Interviewer: The target is a peptidylprolyl isomerase from Bacteroidota: MKKYIVIILAAFALFACESSKNYSVQVANQKKKIKEYIAKHNLNILSSYPKDSVFKPADYLWENEDSIVFHLTQKGNGREVKVGDIVQVRWVQYTLDGKDSVSYWTTSDLSFPLEIMYNPNSAAERNNLNCIGWQSAIGKMKHSGAVADIIIPSPIGLLHAFNSVTAYRYKFTFLVLPK

The starting minibinder is: PPPPSPATRAFGAFLARHNDLGRRAYEIFEAARDDRSPERREEIQRELQAIKREAKTLEARQAFALQVRDLMRRYG

A model of the two together, with the target as the first chain:
């Protein structure tokens, strides 16, 4: 038993090291693609949230490379979201090169909205229905009915994006459900 | 325009399936919101299990379970 445990741990350490090396390359490629998107679209990168909450058309907040790239397209008319609120989210997901998209905006085929709890401080498991990046976006959007354009790096993205080490852009909105 | 990539199609198919299963679960809870009897609760569990069996992958089953949990919070 002790001999097999040591062998298993050694094999896991070797696999983890090799996987970490390959992952590091993929993360570097992802960061390059985000920076290429920023340059291609002549985005003006802000390091802090504008005090008046006004984003000029090219103004995008990017606090650090591990955070979302964020633009508030439209201020919301509704109440401010609070931790524990249930929100309905709608979005369109785009690849950074613009060649592919998946829409969950509004269609007859997807009539039931995606509902999640706003809880940005929770250590949520990765899945394909919620992610840290969406939670971060909702907190920055603040009010029900807001619309944002965001780029989510894979470590804080949906499970499928994490697994493919791919950053995605979103047109994103949420509605706070009544209590 | 070119067709979506296989990865994009797979994610889209997952979302469509999740939406369908979730909508059907929601309709079960809506129909039963005024009937809290043990008999009705047993019927709800049977119907949810039938829907869950349509979720063929582990990911789909986990996604459905999360959605049912959220519905139980709303209707509980």
């Amino acid at each position: 038993m002790k001999k097999y445990i040591v062998i298993i741990l050694a094999a896991f350490a070797l696999f983890a090291c090799e996987s970490s090396k390959n992952y590091s390359v993929q993360v570097a490629n992802q960061k390059k693609k985000i920076k290429e998107y920023i340059a291609k679209h002549n985005l003006n990168i802000l390091s802090s949230y504008p005090k008046d909450s006004v984003f000029k058309p090219a103004d995008y907040l990017w606090e650090n490379e591990d955070s979302i790239v964020f633009h508030l397209t439209q201020k919301g008319n509704g109440r401010e979201v609070k931790v524990g609120d249930i929100v309905q989210v709608r979005w369109v997901q785009y690849t950074l090169d613009g060649k592919d998209s998946v829409s969950y905006w509004t269609t007859s085929d997807l009539s039931f909205p995606l509902e999640i709890m706003y809880n940005p401080n929770s250590a949520a498991e990765r899945n394909n229905l919620n992610c840290i990046g969406w939670q971060s976006a909702i907190g920055k959007m603040k009010h029900s009915g807001a619309v944002a354009d965001i780029i989510i790096p894979s470590p804080i993205g949906l499970l499928h994006a994490f697994n493919s080490v791919t950053a995605y852009r979103y047109k994103f909105t949420f509605l706070v459900l009544p209590k | 325009p070119p067709p979506p990539s296989p990865a994009t199609r797979a994610f889209g198919a997952f979302l469509a399936r999740h939406n369908d299963l979730g909508r059907r679960a929601y309709e079960i809870f809506e129909a039963a919101r005024d009937d809290r009897s043990p008999e009705r609760r047993e019927e709800i569990q049977r119907e949810l299990q039938a829907i869950k069996r349509e979720a063929k992958t582990l990911e789909a089953r986990q996604a459905f379970a999360l959605q049912v949990r959220d519905l139980m919070r709303r209707y509980g």

All structures and binding effects here are computed predictions, plausible guesses rather than measurements.

Does the binder's R74→K variant bind more tightly or more loosely than the starting sequence?

Designer: More loosely, the prediction says. R74, in helix 3, forms a salt bridge with the target's E115. Lysine keeps the charge, but the variant cannot be placed reliably, so a need for arginine's reach is only a guess. The start remains the parent sequence.

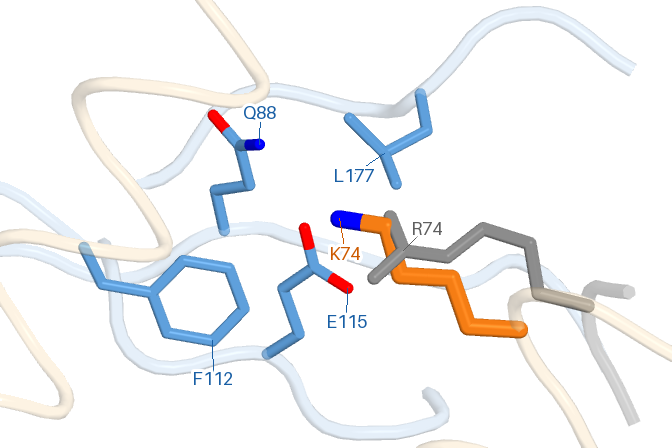
R74→K is laid onto the earlier pose, with the old side chain gray, the new one orange and target residues Q88, F112, E115 and L177 blue. Each close-up shows one of several predicted models, with close polar atoms joined by dashes; the discussion ignores those that don't recur across predictions.

Interviewer: Characterise the binding outcome of S5→F.

Designer: Greatly impaired binding is predicted. S5, in the loop before helix 1, hydrogen-bonds to the target's D100 through both backbone and side chain. The variant has no dependable pose, but trading a small hydroxyl for a bulky ring probably disrupts that anchor. S5 stays.

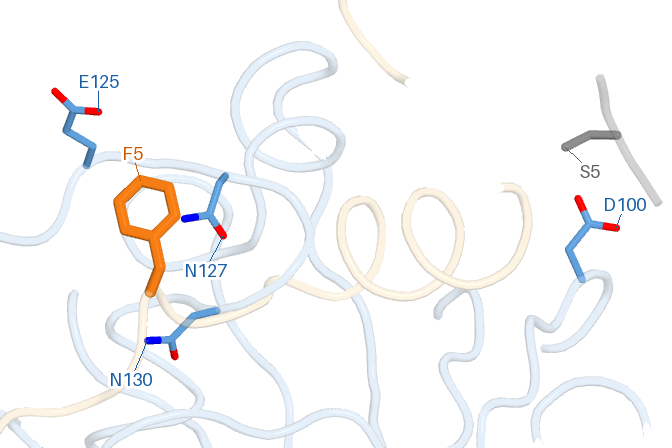
S5→F is laid onto the earlier pose near target residues D100, E125, N127 and N130.

Interviewer: What's the verdict on D70→V?

Designer: Favourable: predicted binding improves greatly. D70, in helix 3, only grazes the target's E115, whereas valine rests against both I86 and E115. It probably helps by adding nonpolar surface and removing a negative charge beside another. The binder's L66, R73 and R74 also gain contacts with the target's N127, M117 and L177 respectively, though its L15 leaves the target's Y104. This becomes the parent sequence.

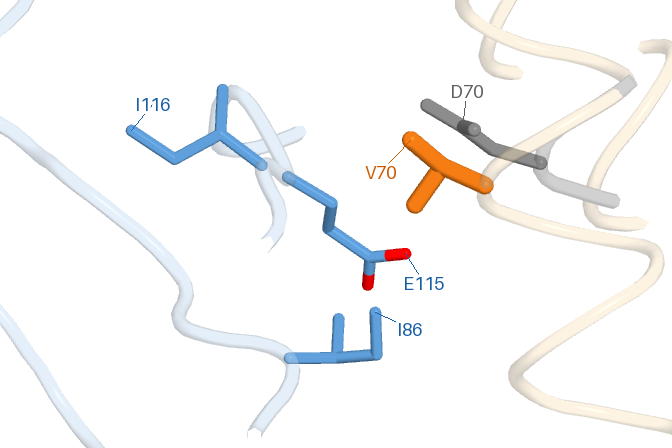
D70→V is shown with target residues I86, E115 and I116.

Interviewer: Would a variant with I28→V and L48→V outcompete the parent sequence for the target?

Designer: Yes, it is expected to. These positions, in helices 1 and 2, make no lasting target contact before or after, but the binder's L15 regains the target's Y104. Smaller side chains may let the helices settle differently, though the contacts don't show how, or which substitution matters. Both carry forward.

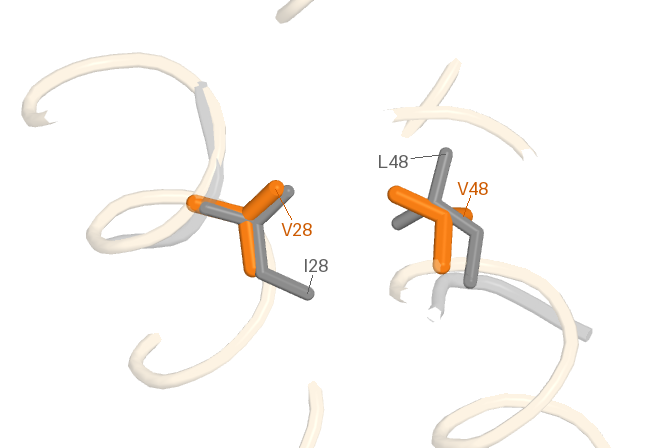
I28→V and L48→V are shown, with no target residue close enough to draw.

Interviewer: What does N19→Q do to the binder's affinity?

Designer: Lowers it, as modelled. N19, in helix 1, hydrogen-bonds to the target's Y104 and F112 backbone while lying against L110 and F112. Glutamine merely leans on Y104, suggesting that it is too long for this spot. N19 stays.

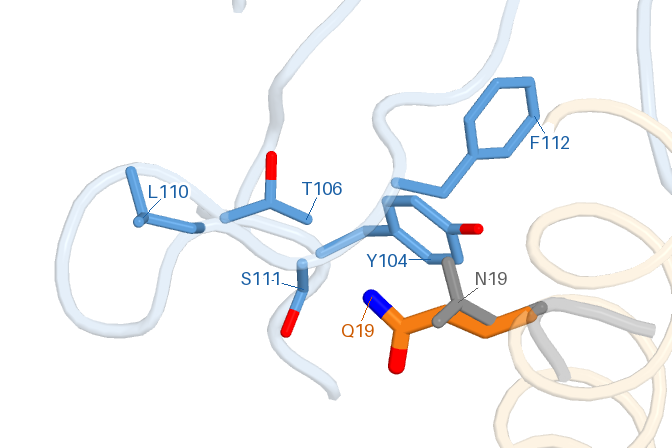
N19→Q is shown with target residues Y104, T106, L110, S111 and F112.

Interviewer: Does E59→Q bind more tightly or more loosely than the parent sequence?

Designer: More loosely, by prediction. E59, in helix 3, hydrogen-bonds to the target's N128, while glutamine only brushes N128 and L159. The two side chains are similar in size, so the charged carboxylate may be the better acceptor here. E59 is kept.

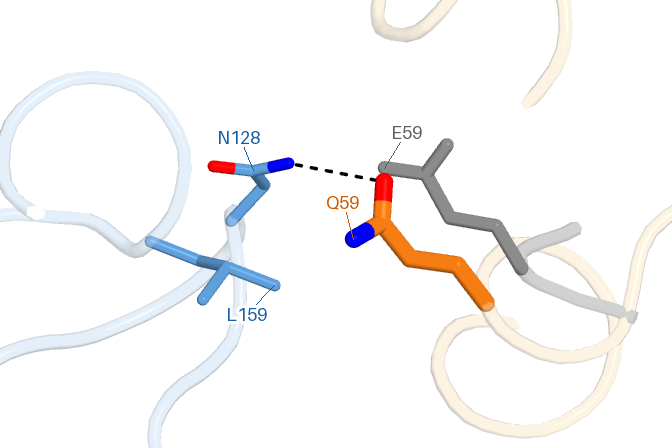
E59→Q is shown with target residues N128 and L159.

Interviewer: Characterise the outcome of N19→T.

Designer: Predicted binding is severely impaired. Threonine loses asparagine's hydrogen bonds and scarcely reaches the target's Y104 and F112. It also branches next to the backbone, which may suit helix 1 poorly. The parent sequence stands.

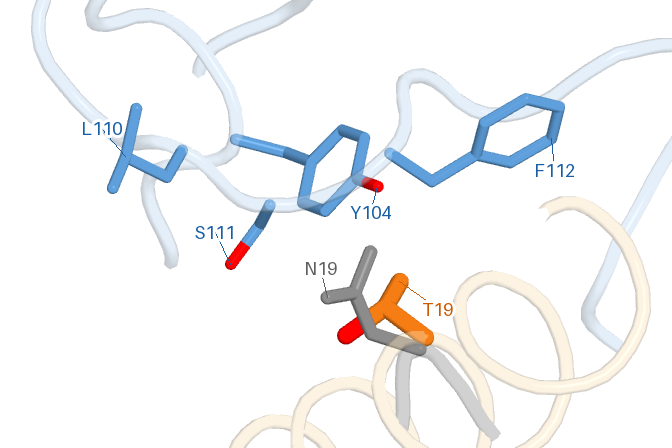
N19→T is shown with target residues Y104, L110, S111 and F112.

Interviewer: What's the verdict on H18→N together with N19→S?

Designer: Unfavourable, with much weaker binding expected. In the parent sequence, H18 lies against the target's L129, next to the binder's hydrogen-bonding N19 in helix 1. The variant yields no trustworthy pose, and this trial alone cannot divide the blame. The pair is dropped.

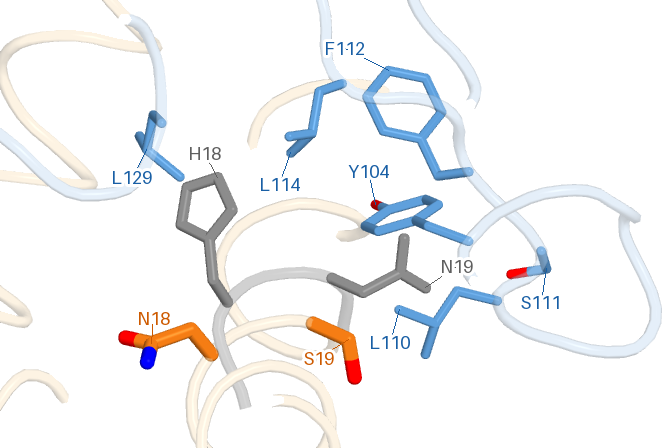
H18→N and N19→S are laid onto the earlier pose near target residues Y104, L110, F112 and L129.

Interviewer: Would N19→W outcompete the parent sequence?

Designer: No, it is predicted to lose by a wide margin. Tryptophan touches the target's Y104, S111 and F112 but makes none of asparagine's hydrogen bonds. Its double ring is probably too bulky to sit comfortably, so it is not kept.

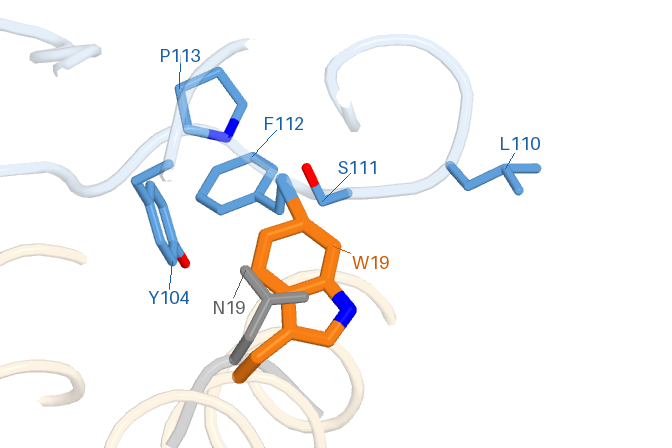
N19→W is shown with target residues Y104, L110, S111, F112 and P113.

Interviewer: What does Y26→I do to affinity?

Designer: Lowers it sharply in the prediction. Y26, in helix 1, rests on the target's F112, whereas isoleucine holds no stable contact. The binder's N19 gains a hydrogen bond to the target's S111 backbone, but its T8 and L66 lose packing against the target's D100 and L129. An aromatic ring seems the better partner for F112, and Y26 stays.

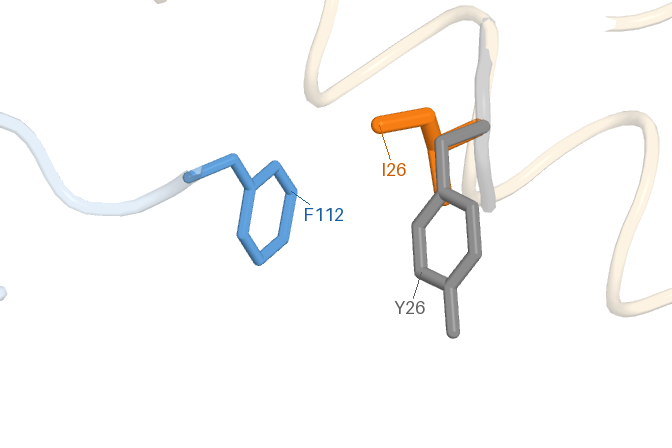
Y26→I is shown with target residue F112.

Interviewer: Does N19→A bind more tightly or more loosely?

Designer: Neither; it is predicted to bind about as well. Alanine retains only a contact with the target's Y104, while the binder's Q67 gains a hydrogen bond to the target's E115. Asparagine's hydrogen bonds thus look dispensable, perhaps because alanine is small and favours a helix. The parent sequence is unchanged.

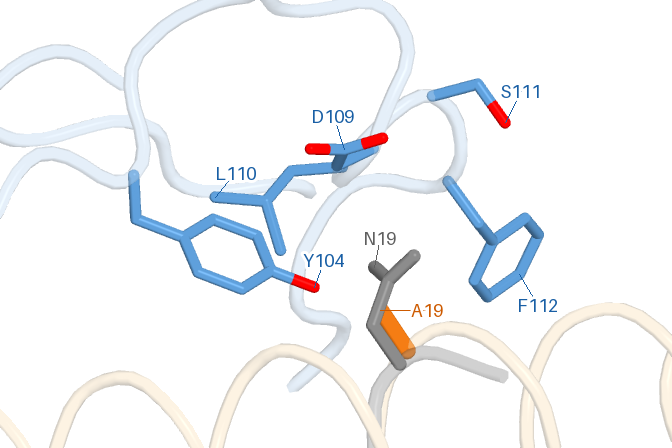
N19→A is shown with target residues Y104, D109, L110, S111 and F112.

Interviewer: Characterise the outcome of F14→M with Q67→K.

Designer: Computed binding is essentially unchanged. In helix 1, methionine covers the target's N128 and L129 as phenylalanine does. In helix 3, Q67 only skims the target's F112 and E115, while lysine forms a salt bridge with E115 and a hydrogen bond to the P113 backbone. Losses may offset this: the binder's E59 trades its hydrogen bond for packing, and its A63 and L66 each lose a contact. Neither substitution is kept.

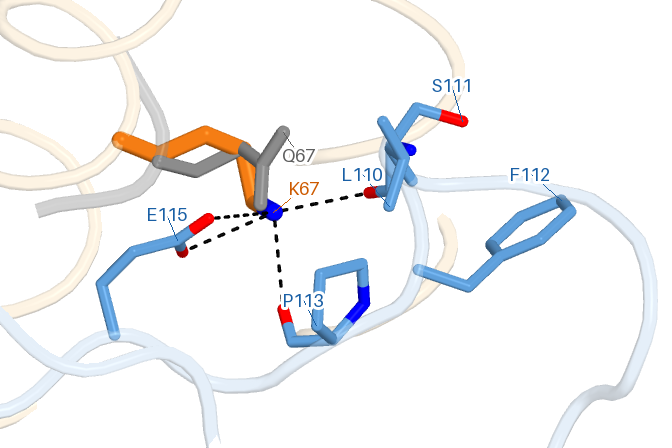
Q67→K is shown with the old binder laid onto the new pose, near target residues F112, P113 and E115.

Interviewer: What's the verdict on R23→Y with E59→D?

Designer: Unfavourable, with far weaker predicted binding. R23, in helix 1, lies against the target's F112, which tyrosine hardly touches. Aspartate at 59 loses the hydrogen bond to the target's N128, presumably because it is shorter. Other contacts rearrange too, and either substitution could be responsible. Both are dropped.

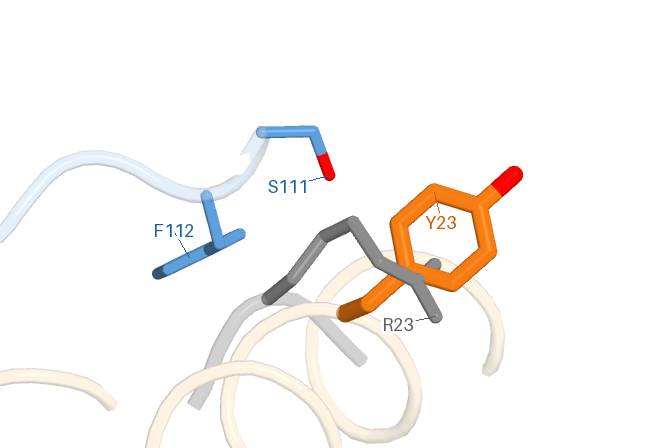
R23→Y is shown with target residues S111 and F112.

Interviewer: Would H18→G with V70→G outcompete the parent sequence?

Designer: No, it is expected to lose heavily. Position 18 lets go of the target's L129, and position 70 loses I86 and only grazes E115. The binder shifts, making new contacts around the target's Q88, F112 and P113, but its S5 and T8 lose hydrogen bonds to the target's D100. Glycines remove packing surface and may loosen both helices. The parent sequence stands.

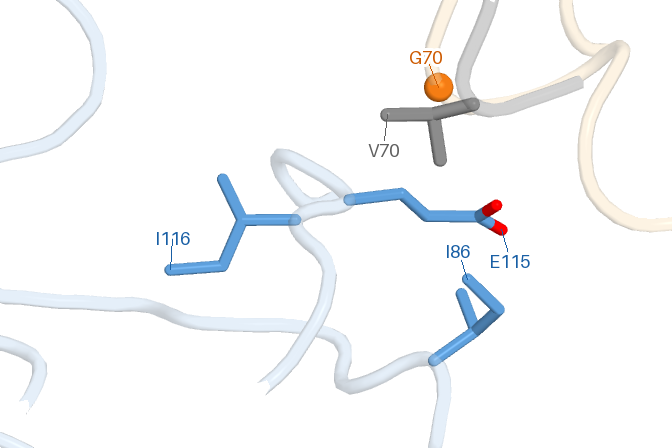
V70→G is shown with target residues I86, E115 and I116.

Interviewer: What does H18→N alone do to affinity?

Designer: Raises it, as modelled. Asparagine meets the target's L129 just as histidine does. The binder's Q67 replaces its L66 against L129, and its R74 gains the target's I86, so the smaller residue may let helix 3 seat better. This suggests that the earlier pair's loss comes from N19→S, alone or in combination. N18 joins the parent sequence.

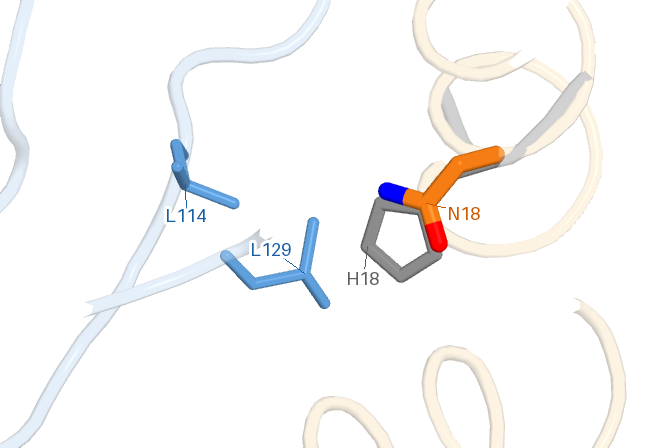
H18→N is shown with target residues L114 and L129.

Interviewer: Does Y26→L with R73→I bind more tightly or more loosely?

Designer: More loosely, according to the prediction. Leucine still reaches the target's F112. R73, in helix 3, hydrogen-bonds to the target's G84 backbone and lies along I86 and M117, while isoleucine keeps only M117. The binder's N19 and R74 also lose packing against the target's F112 and I86. The lost hydrogen bond may matter, but the two effects cannot be separated. Neither substitution is kept.

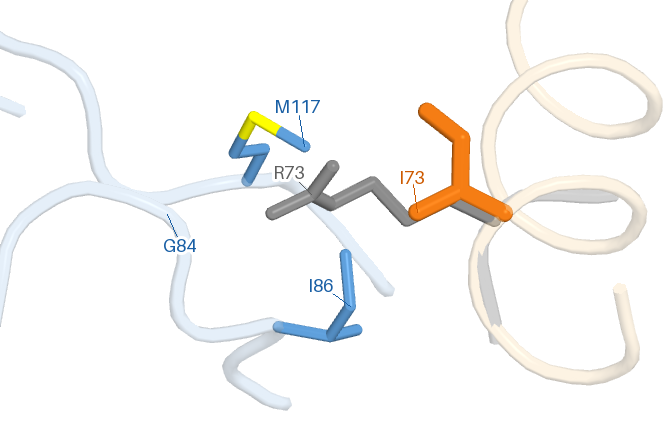
R73→I is shown with target residues G84, I86 and M117.

Interviewer: Which design is best overall?

Designer: The one carrying H18→N, I28→V, L48→V and D70→V. It is predicted to bind far better than the start, with a confidently modelled interface.

Its sequence is: PPPPSPATRAFGAFLARNNDLGRRAYEVFEAARDDRSPERREEIQREVQAIKREAKTLEARQAFALQVRVLMRRYG

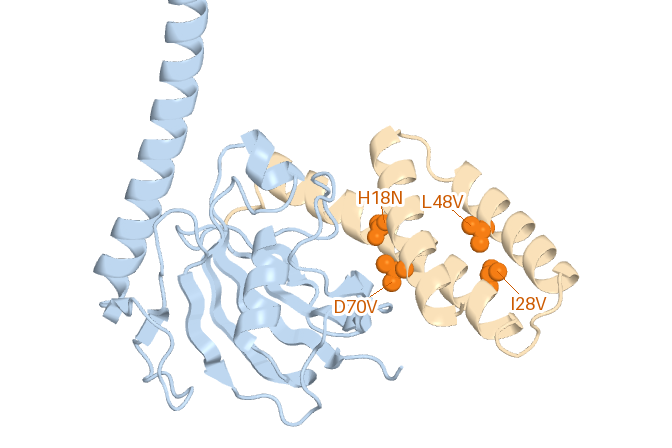
The whole final complex shows the target in pale blue and the binder in pale orange, with side chains that differ from the start as orange spheres.

Interviewer: What does this target want from a binder?

Designer: The predictions favour small hydroxyl side chains at binder positions 5 and 8, facing the target's D100. Along helix 1, the hydrophobic F11 and L15, neither of them varied, cover the target's W91 and its neighbours. Position 14 meets the target's N128 and L129 with phenylalanine or, apparently, methionine. Asparagine suits 18, asparagine or alanine suits 19, and R23 and Y26 hold the target's F112.

On helix 3, they favour glutamate at 59 for the target's N128, valine at 70 for its I86, and arginines at 73 and 74 for its G84 backbone and E115. Away from the interface, valines at 28 and 48 help as a pair.

They disfavour aspartate at 70, a bulky ring at 5, isoleucine at 26, and glutamine, threonine or tryptophan at 19, as well as paired glycines at 18 and 70. Even conservative substitutions at polar contacts, such as E59→Q and R74→K, are predicted to weaken binding.